Minibinder replacements against the perlucin-like protein of Mya arenaria

The target is a perlucin-like protein from the clam Mya arenaria, and the sequence used here may be one domain of it: MNNIFGLLLLFMTLTGCWATNCQDNFLAFHGSCYLFGDIQLSFYEAEHYCNQHDAHLVHVDDSLEGDFLKEHLRHLKPFDLWWMGLTDEIAEGHFVWTDDNTPAQYTDWHASQPNGGVEDCVVFAAYFGFQWGDLDCTAKENFICEIQSGEAEVVG

The binder is a 64-residue minibinder, and it starts as: NSMSPADRRELIRRDKRRRQQMFALVRAGASDEDHHAVLKTFKENMKPFLAEAEARQQARERQQ

Structure prediction before any mutation:
């Protein structure tokens, strides 16, 4: 015998499963929302763009997130470079995330990288299989914005 | 973790001002050389601040 409690619980669980979404043009993954900006901008312009959308340049926490992003980039634009929110502009050789100023613990540098010098900003580089490389921050590249867990809008 | 709340606030303030300055240079069409010069000056000014912040952290750790 179906009862109203059973139907309400099923409706609540189904509604909960469908409530997680991101704003238009953002792709959801594990509680974060990502915007893949394919308008080539300098690092500083890209950072500004992300901030205007209440986002920040992507902060890669671990290999699960890193592998997701690399796989998506291979399908989206397999020959391009993409800014992430990582620089050593504060102190040469010490890479920190620009959204929260924390040092990078997880990294995915290509074996020949980083180069140092005036190349202070970090990209996913297609020619490295989207492993990380550093570039001059004035170069015009694609970019990834992120809105992290707890900042994502729930859509019901 | 190694930095006091006050030192962390000052670090963030300096970095935010520098990023705003760099964005303004991009909007003004400044040369790559102009960008590199501004960043070089920022890095030189940051060295003594970072060294002092580290020394304060080491002093706190010795008191534990």
């Amino acid at each position: 015998m179906n009862n109203i409690f059973g139907l309400l619980l099923l409706f609540m669980t189904l509604t909960g499963c469908w409530a997680t979404n991101c704003q238009d043009n953002f792709l959801a993954f594990h509680g974060s929302c990502y915007l893949f900006g394919d308008i080539q901008l300098s690092f500083y312009e890209a950072e500004h763009y992300c901030n205007q959308h209440d986002a920040h340049l992507v902060h890669v926490d671990d290999s699960l997130e890193g592998d997701f992003l690399k796989e998506h980039l291979r399908h989206l634009k397999p020959f391009d470079l993409w800014w992430m929110g990582l620089t050593d502009e504060i102190a040469e050789g010490h890479f920190v995330w620009t959204d929260d100023n924390t040092p990078a613990q997880y990294t995915d540098w290509h074996a020949s990288q980083p180069n140092g010098g005036v190349e202070d900003c970090v990209v996913f580089a297609a020619y490295f299989g989207f492993q990380w490389g550093d570039l001059d921050c004035t170069a015009k590249e694609n970019f990834i914005c992120e809105i992290q867990s707890g900042e994502a809008e729930v859509v019901g | 973790n190694s930095m006091s709340p006050a030192d962390r606030r000052e670090l963030i303030r300096r970095d935010k001002r520098r990023r705003q300055q760099m964005f303004a240079l991009v909007r003004a069409g400044a040369s790559d050389e102009d960008h590199h010069a501004v960043l070089k000056t920022f890095k030189e000014n940051m060295k003594p601040f970072l060294a002092e912040a580290e020394a304060r952290q080491q002093a706190r750790e010795r008191q534990q």

Every structure and every verdict on binding below comes from computer prediction; nothing has been measured in a lab.

The first design carries I12F and F23K, both on the binder's helix 1. It ranks far worse than the starting design, which stays the parent. In the parent, Ile12 rests against target Asn101, and Phe23 sits against target Tyr44, Glu45 and His48. With both replaced, the model can't place the binder reliably, so there are no new contacts to read. Lysine gives up the aromatic surface Phe23 offered Tyr44, which may be part of the problem, but the two changes can't be separated.

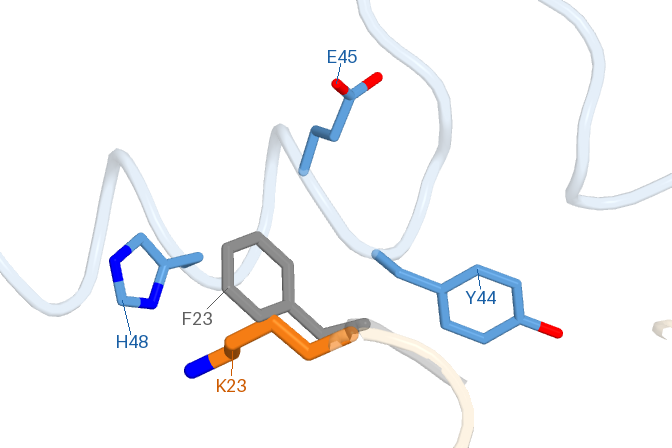
Close-up of F23K laid onto the parent's pose, with the old side chain gray, the new one orange and target residues Tyr44, Glu45 and His48 blue. Dashes in these pictures mark polar contacts in a single prediction; the discussion ignores those that don't recur across predictions.

Next come R18Y and F23R, again on helix 1. This design ranks worse, and the parent is unchanged. Arg18 lies along target Glu89 and forms a salt bridge with it, while Phe23 has the contacts already described. Neither new side chain gets a trustworthy position. Tyrosine can't keep the salt bridge and arginine isn't aromatic, so either loss could contribute.

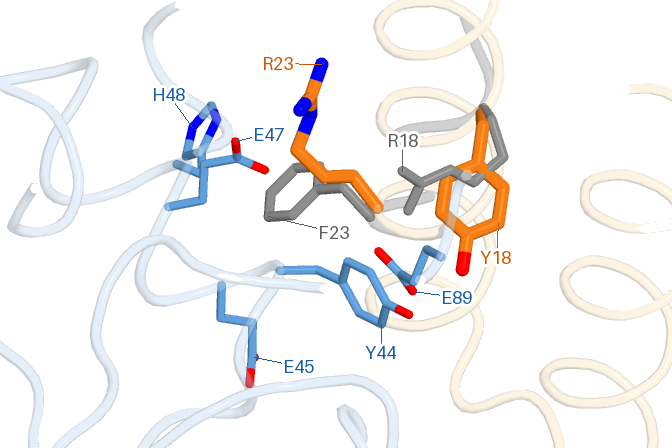
Close-up of R18Y and F23R laid onto the parent's pose, near target residues Tyr44, Glu45, Glu47, His48 and Glu89.

R8Y and L11F go in together near the start of helix 1. The result ranks worse, so the parent stays. Arg8 hydrogen-bonds through its side chain to the backbone of target Asp100, and Leu11 packs against target Ile90. The prediction loses a dependable pose once both change. Phenylalanine is bulkier than leucine and may not fit beside Ile90, though the R8Y change could matter just as much.

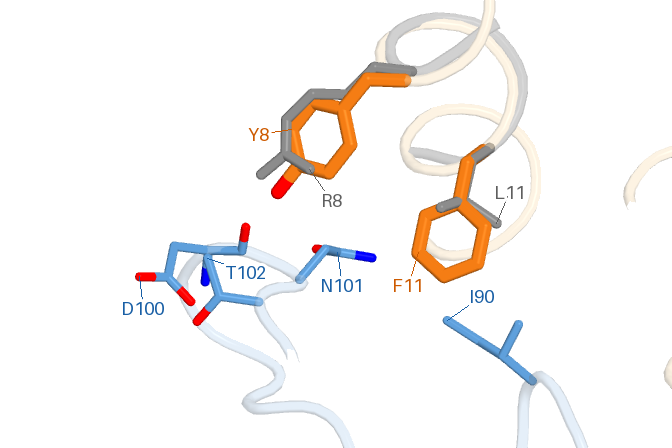
Close-up of R8Y and L11F laid onto the parent's pose, with target residues Ile90, Asp100, Asn101 and Thr102.

The following design combines R19H on helix 1 with H36L on helix 2. It ranks far worse and isn't carried forward. Arg19 touches target Glu47 and Thr98 and pairs its charge with Glu47; His36 packs on target Val118 and hydrogen-bonds to Asp136. No confident arrangement survives. Histidine is often uncharged and leucine is nonpolar, so both replacements probably weaken polar links to acidic target residues.

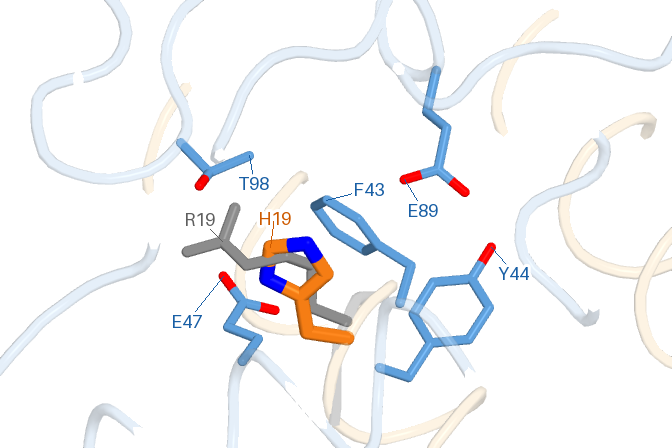
Close-up of R19H laid onto the parent's pose, with target residues Phe43, Tyr44, Glu47, Glu89 and Thr98.

S2G, in the loop before helix 1, is paired with R18F. This design ranks far better and becomes the new parent. Position 2 has no steady target contact before or after. Phe18 still packs on target Glu89 but without the salt bridge, which Arg19 now makes with Glu89 while keeping its own to Glu47. Binder Asp32 also reaches target Thr138 and His35 reaches Tyr44, while Phe23 lets go of Glu45. One plausible reading is that Arg19 can serve both acids, leaving position 18 free to be hydrophobic.

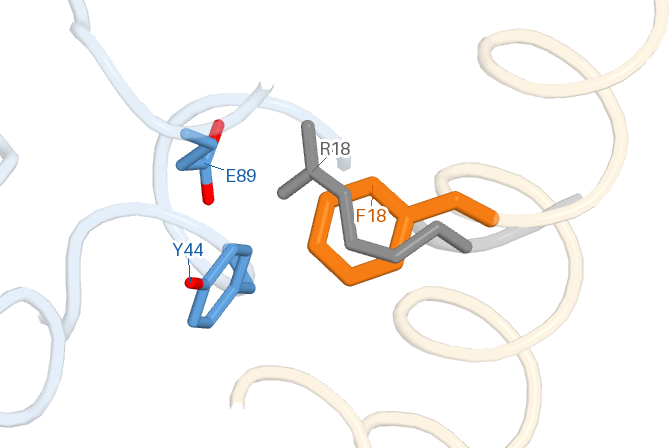
Close-up of R18F with target residues Tyr44 and Glu89.

R8Q and V38T are tried on that parent. The design ranks about the same, so the parent is kept. Arg8 now only grazes target Asp100 and Asn101, and Gln8 has no lasting contact at all. Val38, on helix 2, doesn't touch the target in either form. With so little contact at stake, a flat result is unsurprising.

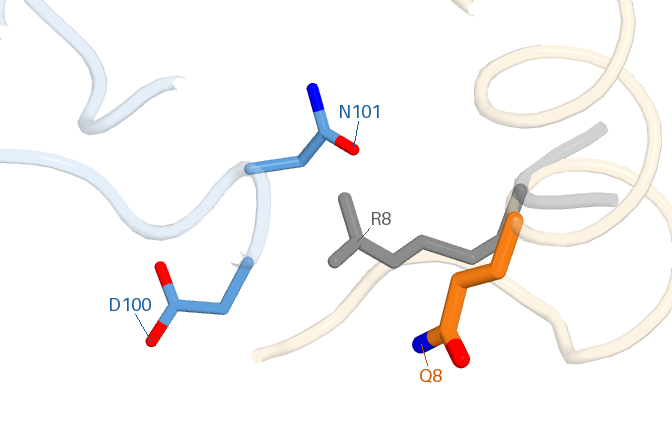
Close-up of R8Q with target residues Asp100 and Asn101.

M22L on helix 1 and K43N on helix 2 make up the next design. It ranks far worse, and the parent holds. Met22 packs on target Tyr44; Lys43 lies against target Glu89 and forms salt bridges with Glu92 and Asp120. The model no longer settles on a pose. Asparagine has no charge to offer those acids, which is the likelier weakness, although M22L isn't tested alone.

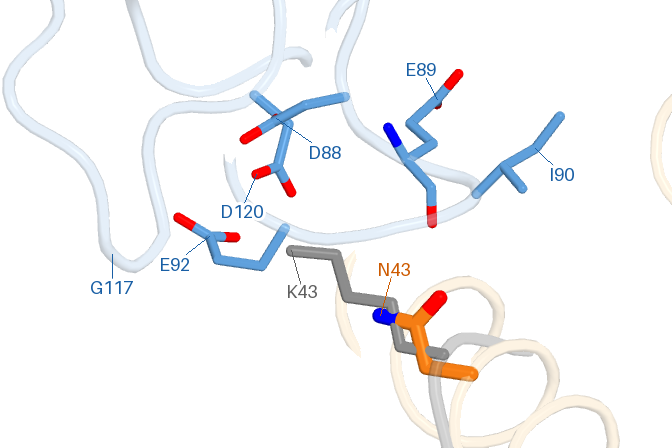
Close-up of K43N laid onto the parent's pose, with target residues Asp88, Glu89, Ile90, Glu92, Gly117 and Asp120.

R8F and H35F put a phenylalanine on each helix. Together they rank far worse, and the parent remains. Arg8 was barely in contact with Asp100 and Asn101, and His35 was packed on target Tyr44. The interface can't be modelled with confidence afterward, and the old contacts don't explain why the drop is so large.

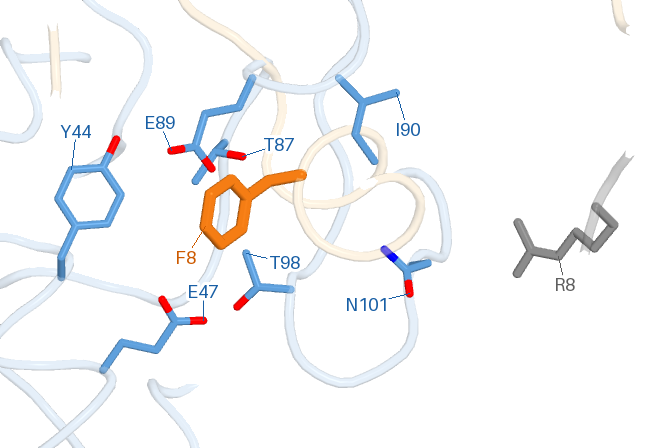
Close-up of R8F laid onto the parent's pose, with target residues Tyr44, Glu47, Thr87, Glu89, Ile90, Thr98 and Asn101.

H35M and K43A are both on helix 2. This design also ranks far worse, leaving the parent in place. His35 packs on Tyr44, and Lys43 has its contact with Glu89 and salt bridges to Glu92 and Asp120. Neither replacement ends up in a believable position. Alanine removes the positive charge facing three acidic residues, a probable cost, with H35M an open question beside it.

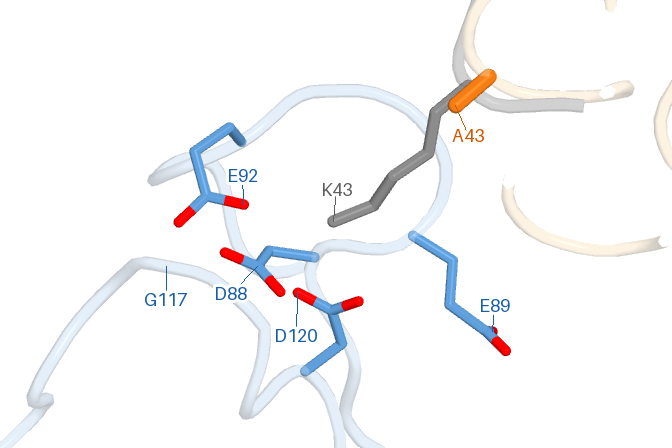
Close-up of K43A laid onto the parent's pose, with target residues Asp88, Glu89, Glu92, Gly117 and Asp120.

I12T joins H35F in the next design. It ranks better and becomes the parent. Ile12 was only brushing Asn101, and Thr12 has no steady contact. Phe35 packs on Tyr44 just as His35 did, while Phe23 adds target Asn51 and Val26 adds His48. An aromatic ring beside Tyr44 may suit this spot, but I12T arrives with it and could share in the gain.

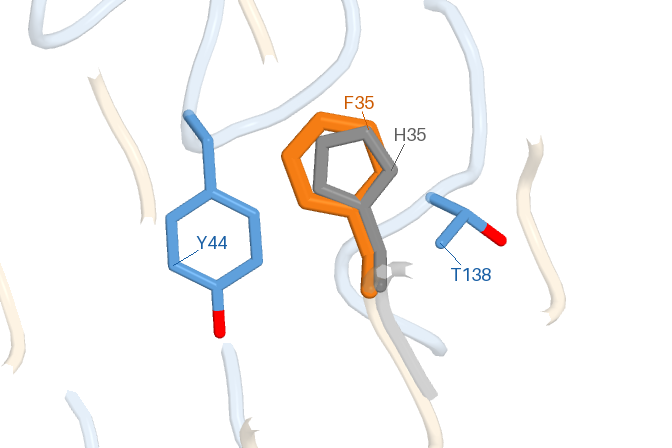
Close-up of H35F with target residues Tyr44 and Thr138.

R19M and F35M bring in two methionines. The design ranks far worse and is dropped. Arg19 packs on Glu47 and Thr98 and bridges to both Glu47 and Glu89; Phe35 packs on Tyr44. The predicted pose falls apart. Methionine can't form either salt bridge, which probably hurts, and F35M also gives up an aromatic ring.

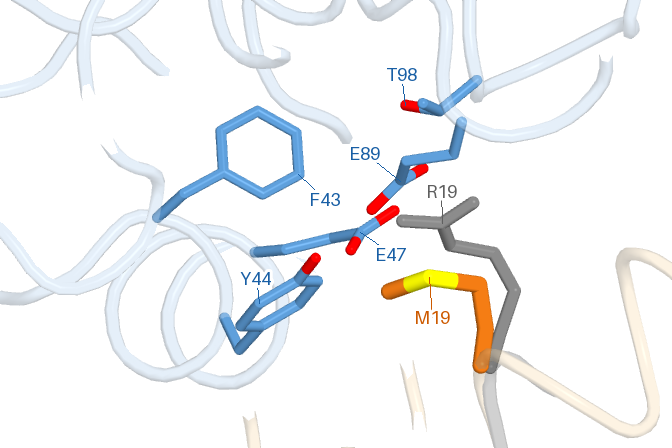
Close-up of R19M laid onto the parent's pose, with target residues Phe43, Tyr44, Glu47, Glu89 and Thr98.

L11M and V26G are both helix 1 replacements. The pair ranks far worse, so the parent stands. Leu11 packs on Ile90, and Val26 touches Tyr44, Glu45 and His48. With the two changed, there is no pose worth trusting. Glycine has no side chain to make Val26's contacts and also tends to loosen helices, so it is the easier one to suspect.

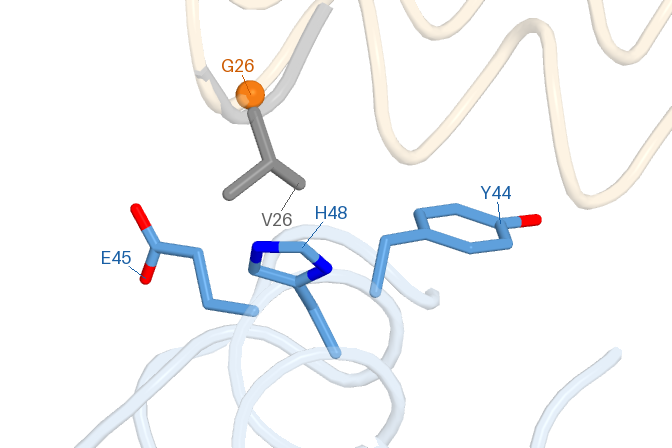
Close-up of V26G laid onto the parent's pose, with target residues Tyr44, Glu45 and His48.

R8F returns, this time with K40A on helix 2. The design ranks better and becomes the parent. Arg8 had no steady contact left, whereas Phe8 packs on target Asn101. Leu11 and Asp15 now pack on Asn101 too, though Asp15 loses its hydrogen bond there. Position 40 touches nothing on the target in either form. The added surface from Phe8 may help, but K40A can't be ruled out as a contributor.

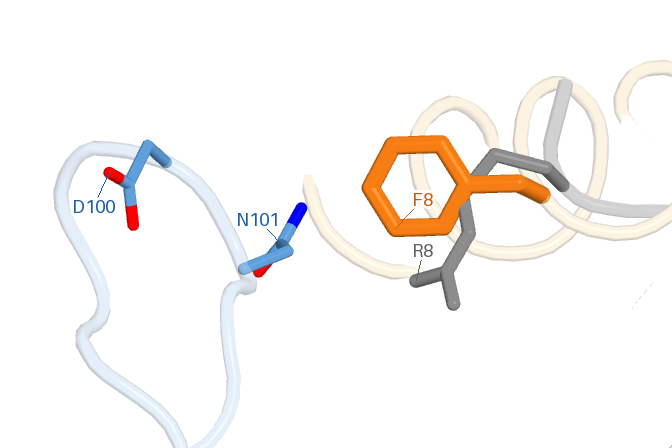
Close-up of R8F with target residues Asp100 and Asn101.

D32E and F35Y are small changes on helix 2. The design ranks worse, and the parent is retained. Glu32 still packs on Thr138, as Asp32 did. Tyr35 keeps Tyr44 and adds Thr138, and Asp15 regains its hydrogen bond to Asn101, while His36 loses its packing on Asp136. These contacts are about as rich as before, so they don't account for the drop.

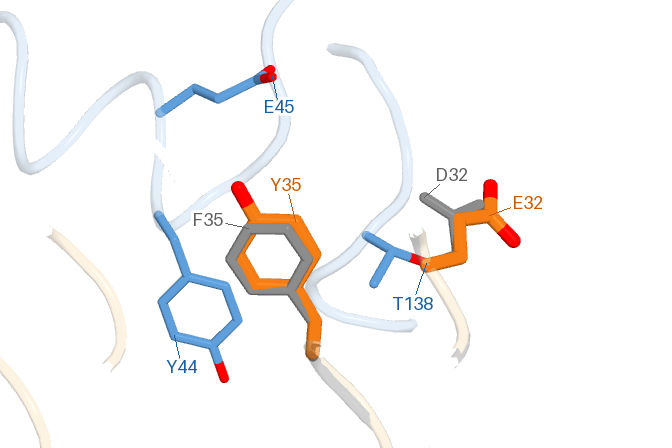
Close-up of F35Y and D32E with target residues Tyr44, Glu45 and Thr138.

D32K and F42W are again on helix 2. This one ranks far worse and goes no further. Lys32 still packs on Thr138 despite its reversed charge. Phe42 packs on Glu89 and Ile90, but Trp42 only skims them, and Leu11 loses Asn101. The larger tryptophan seems to fit this spot less well, though D32K may add to the damage.

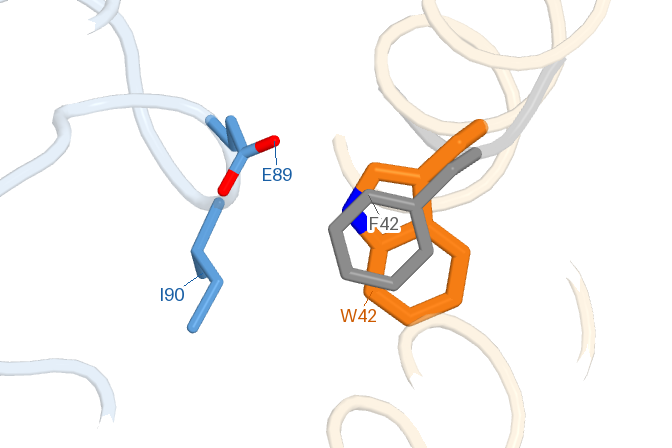
Close-up of F42W with target residues Glu89 and Ile90.

R27Y on helix 1 is combined with K43I on helix 2. The design ranks far worse, and the parent stays. Arg27 merely grazes His48, while Lys43 packs on Glu89 and has a salt bridge with Asp120. The model can't hold a clear pose. Isoleucine keeps some bulk but no charge, so losing the link to Asp120 is a reasonable suspect.

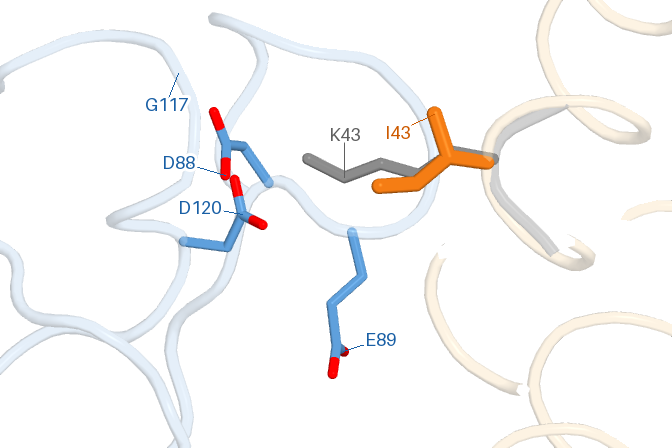
Close-up of K43I laid onto the parent's pose, with target residues Asp88, Glu89, Gly117 and Asp120.

The best design overall is therefore the one that brought in R8F and K40A, on top of S2G, R18F, I12T and H35F. It ranks far better than the starting design: NGMSPADFRELTRRDKRFRQQMFALVRAGASDEDFHAVLATFKENMKPFLAEAEARQQARERQQ

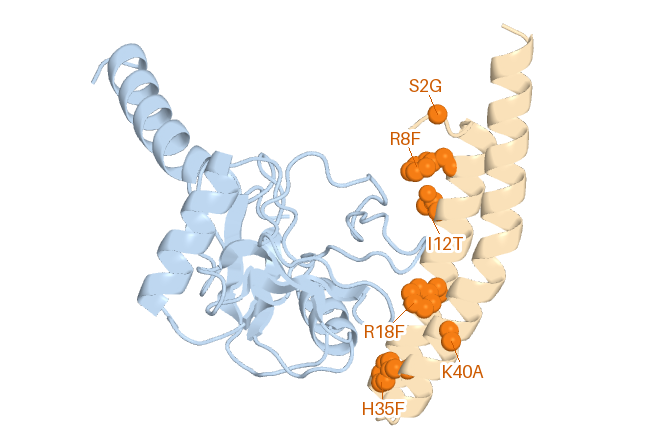
The whole final complex, with the target pale blue, the binder pale orange and the side chains that differ from the start shown as orange spheres.

What do the predictions favor for this target? Above all, positive charge at two binder positions. Arg19 faces target Glu47 and Glu89, and Lys43 faces Glu89 and Asp120. Every uncharged or weakly charged replacement there ranks far worse, always alongside a second change. Around Tyr44, His48 and Asn51, keep hydrophobic side chains at Met22, Phe23 and Val26, and avoid lysine or arginine at 23 and glycine at 26.

Phenylalanine looks good at 18, against Glu89, and at 35, against Tyr44. At 35, methionine and tyrosine both appear in designs that lose ground. Phenylalanine at 8, against Asn101, depends on its company: it fails beside H35F in an earlier parent and does well later beside K40A. Leu11 and Phe42, both near Ile90, are best left alone, since bulkier aromatics there come with worse rankings. His36, near Asp136 and Thr138, is also safer kept than swapped for leucine. Most of these replacements were tested in pairs, so treat each lesson as a lead to test singly.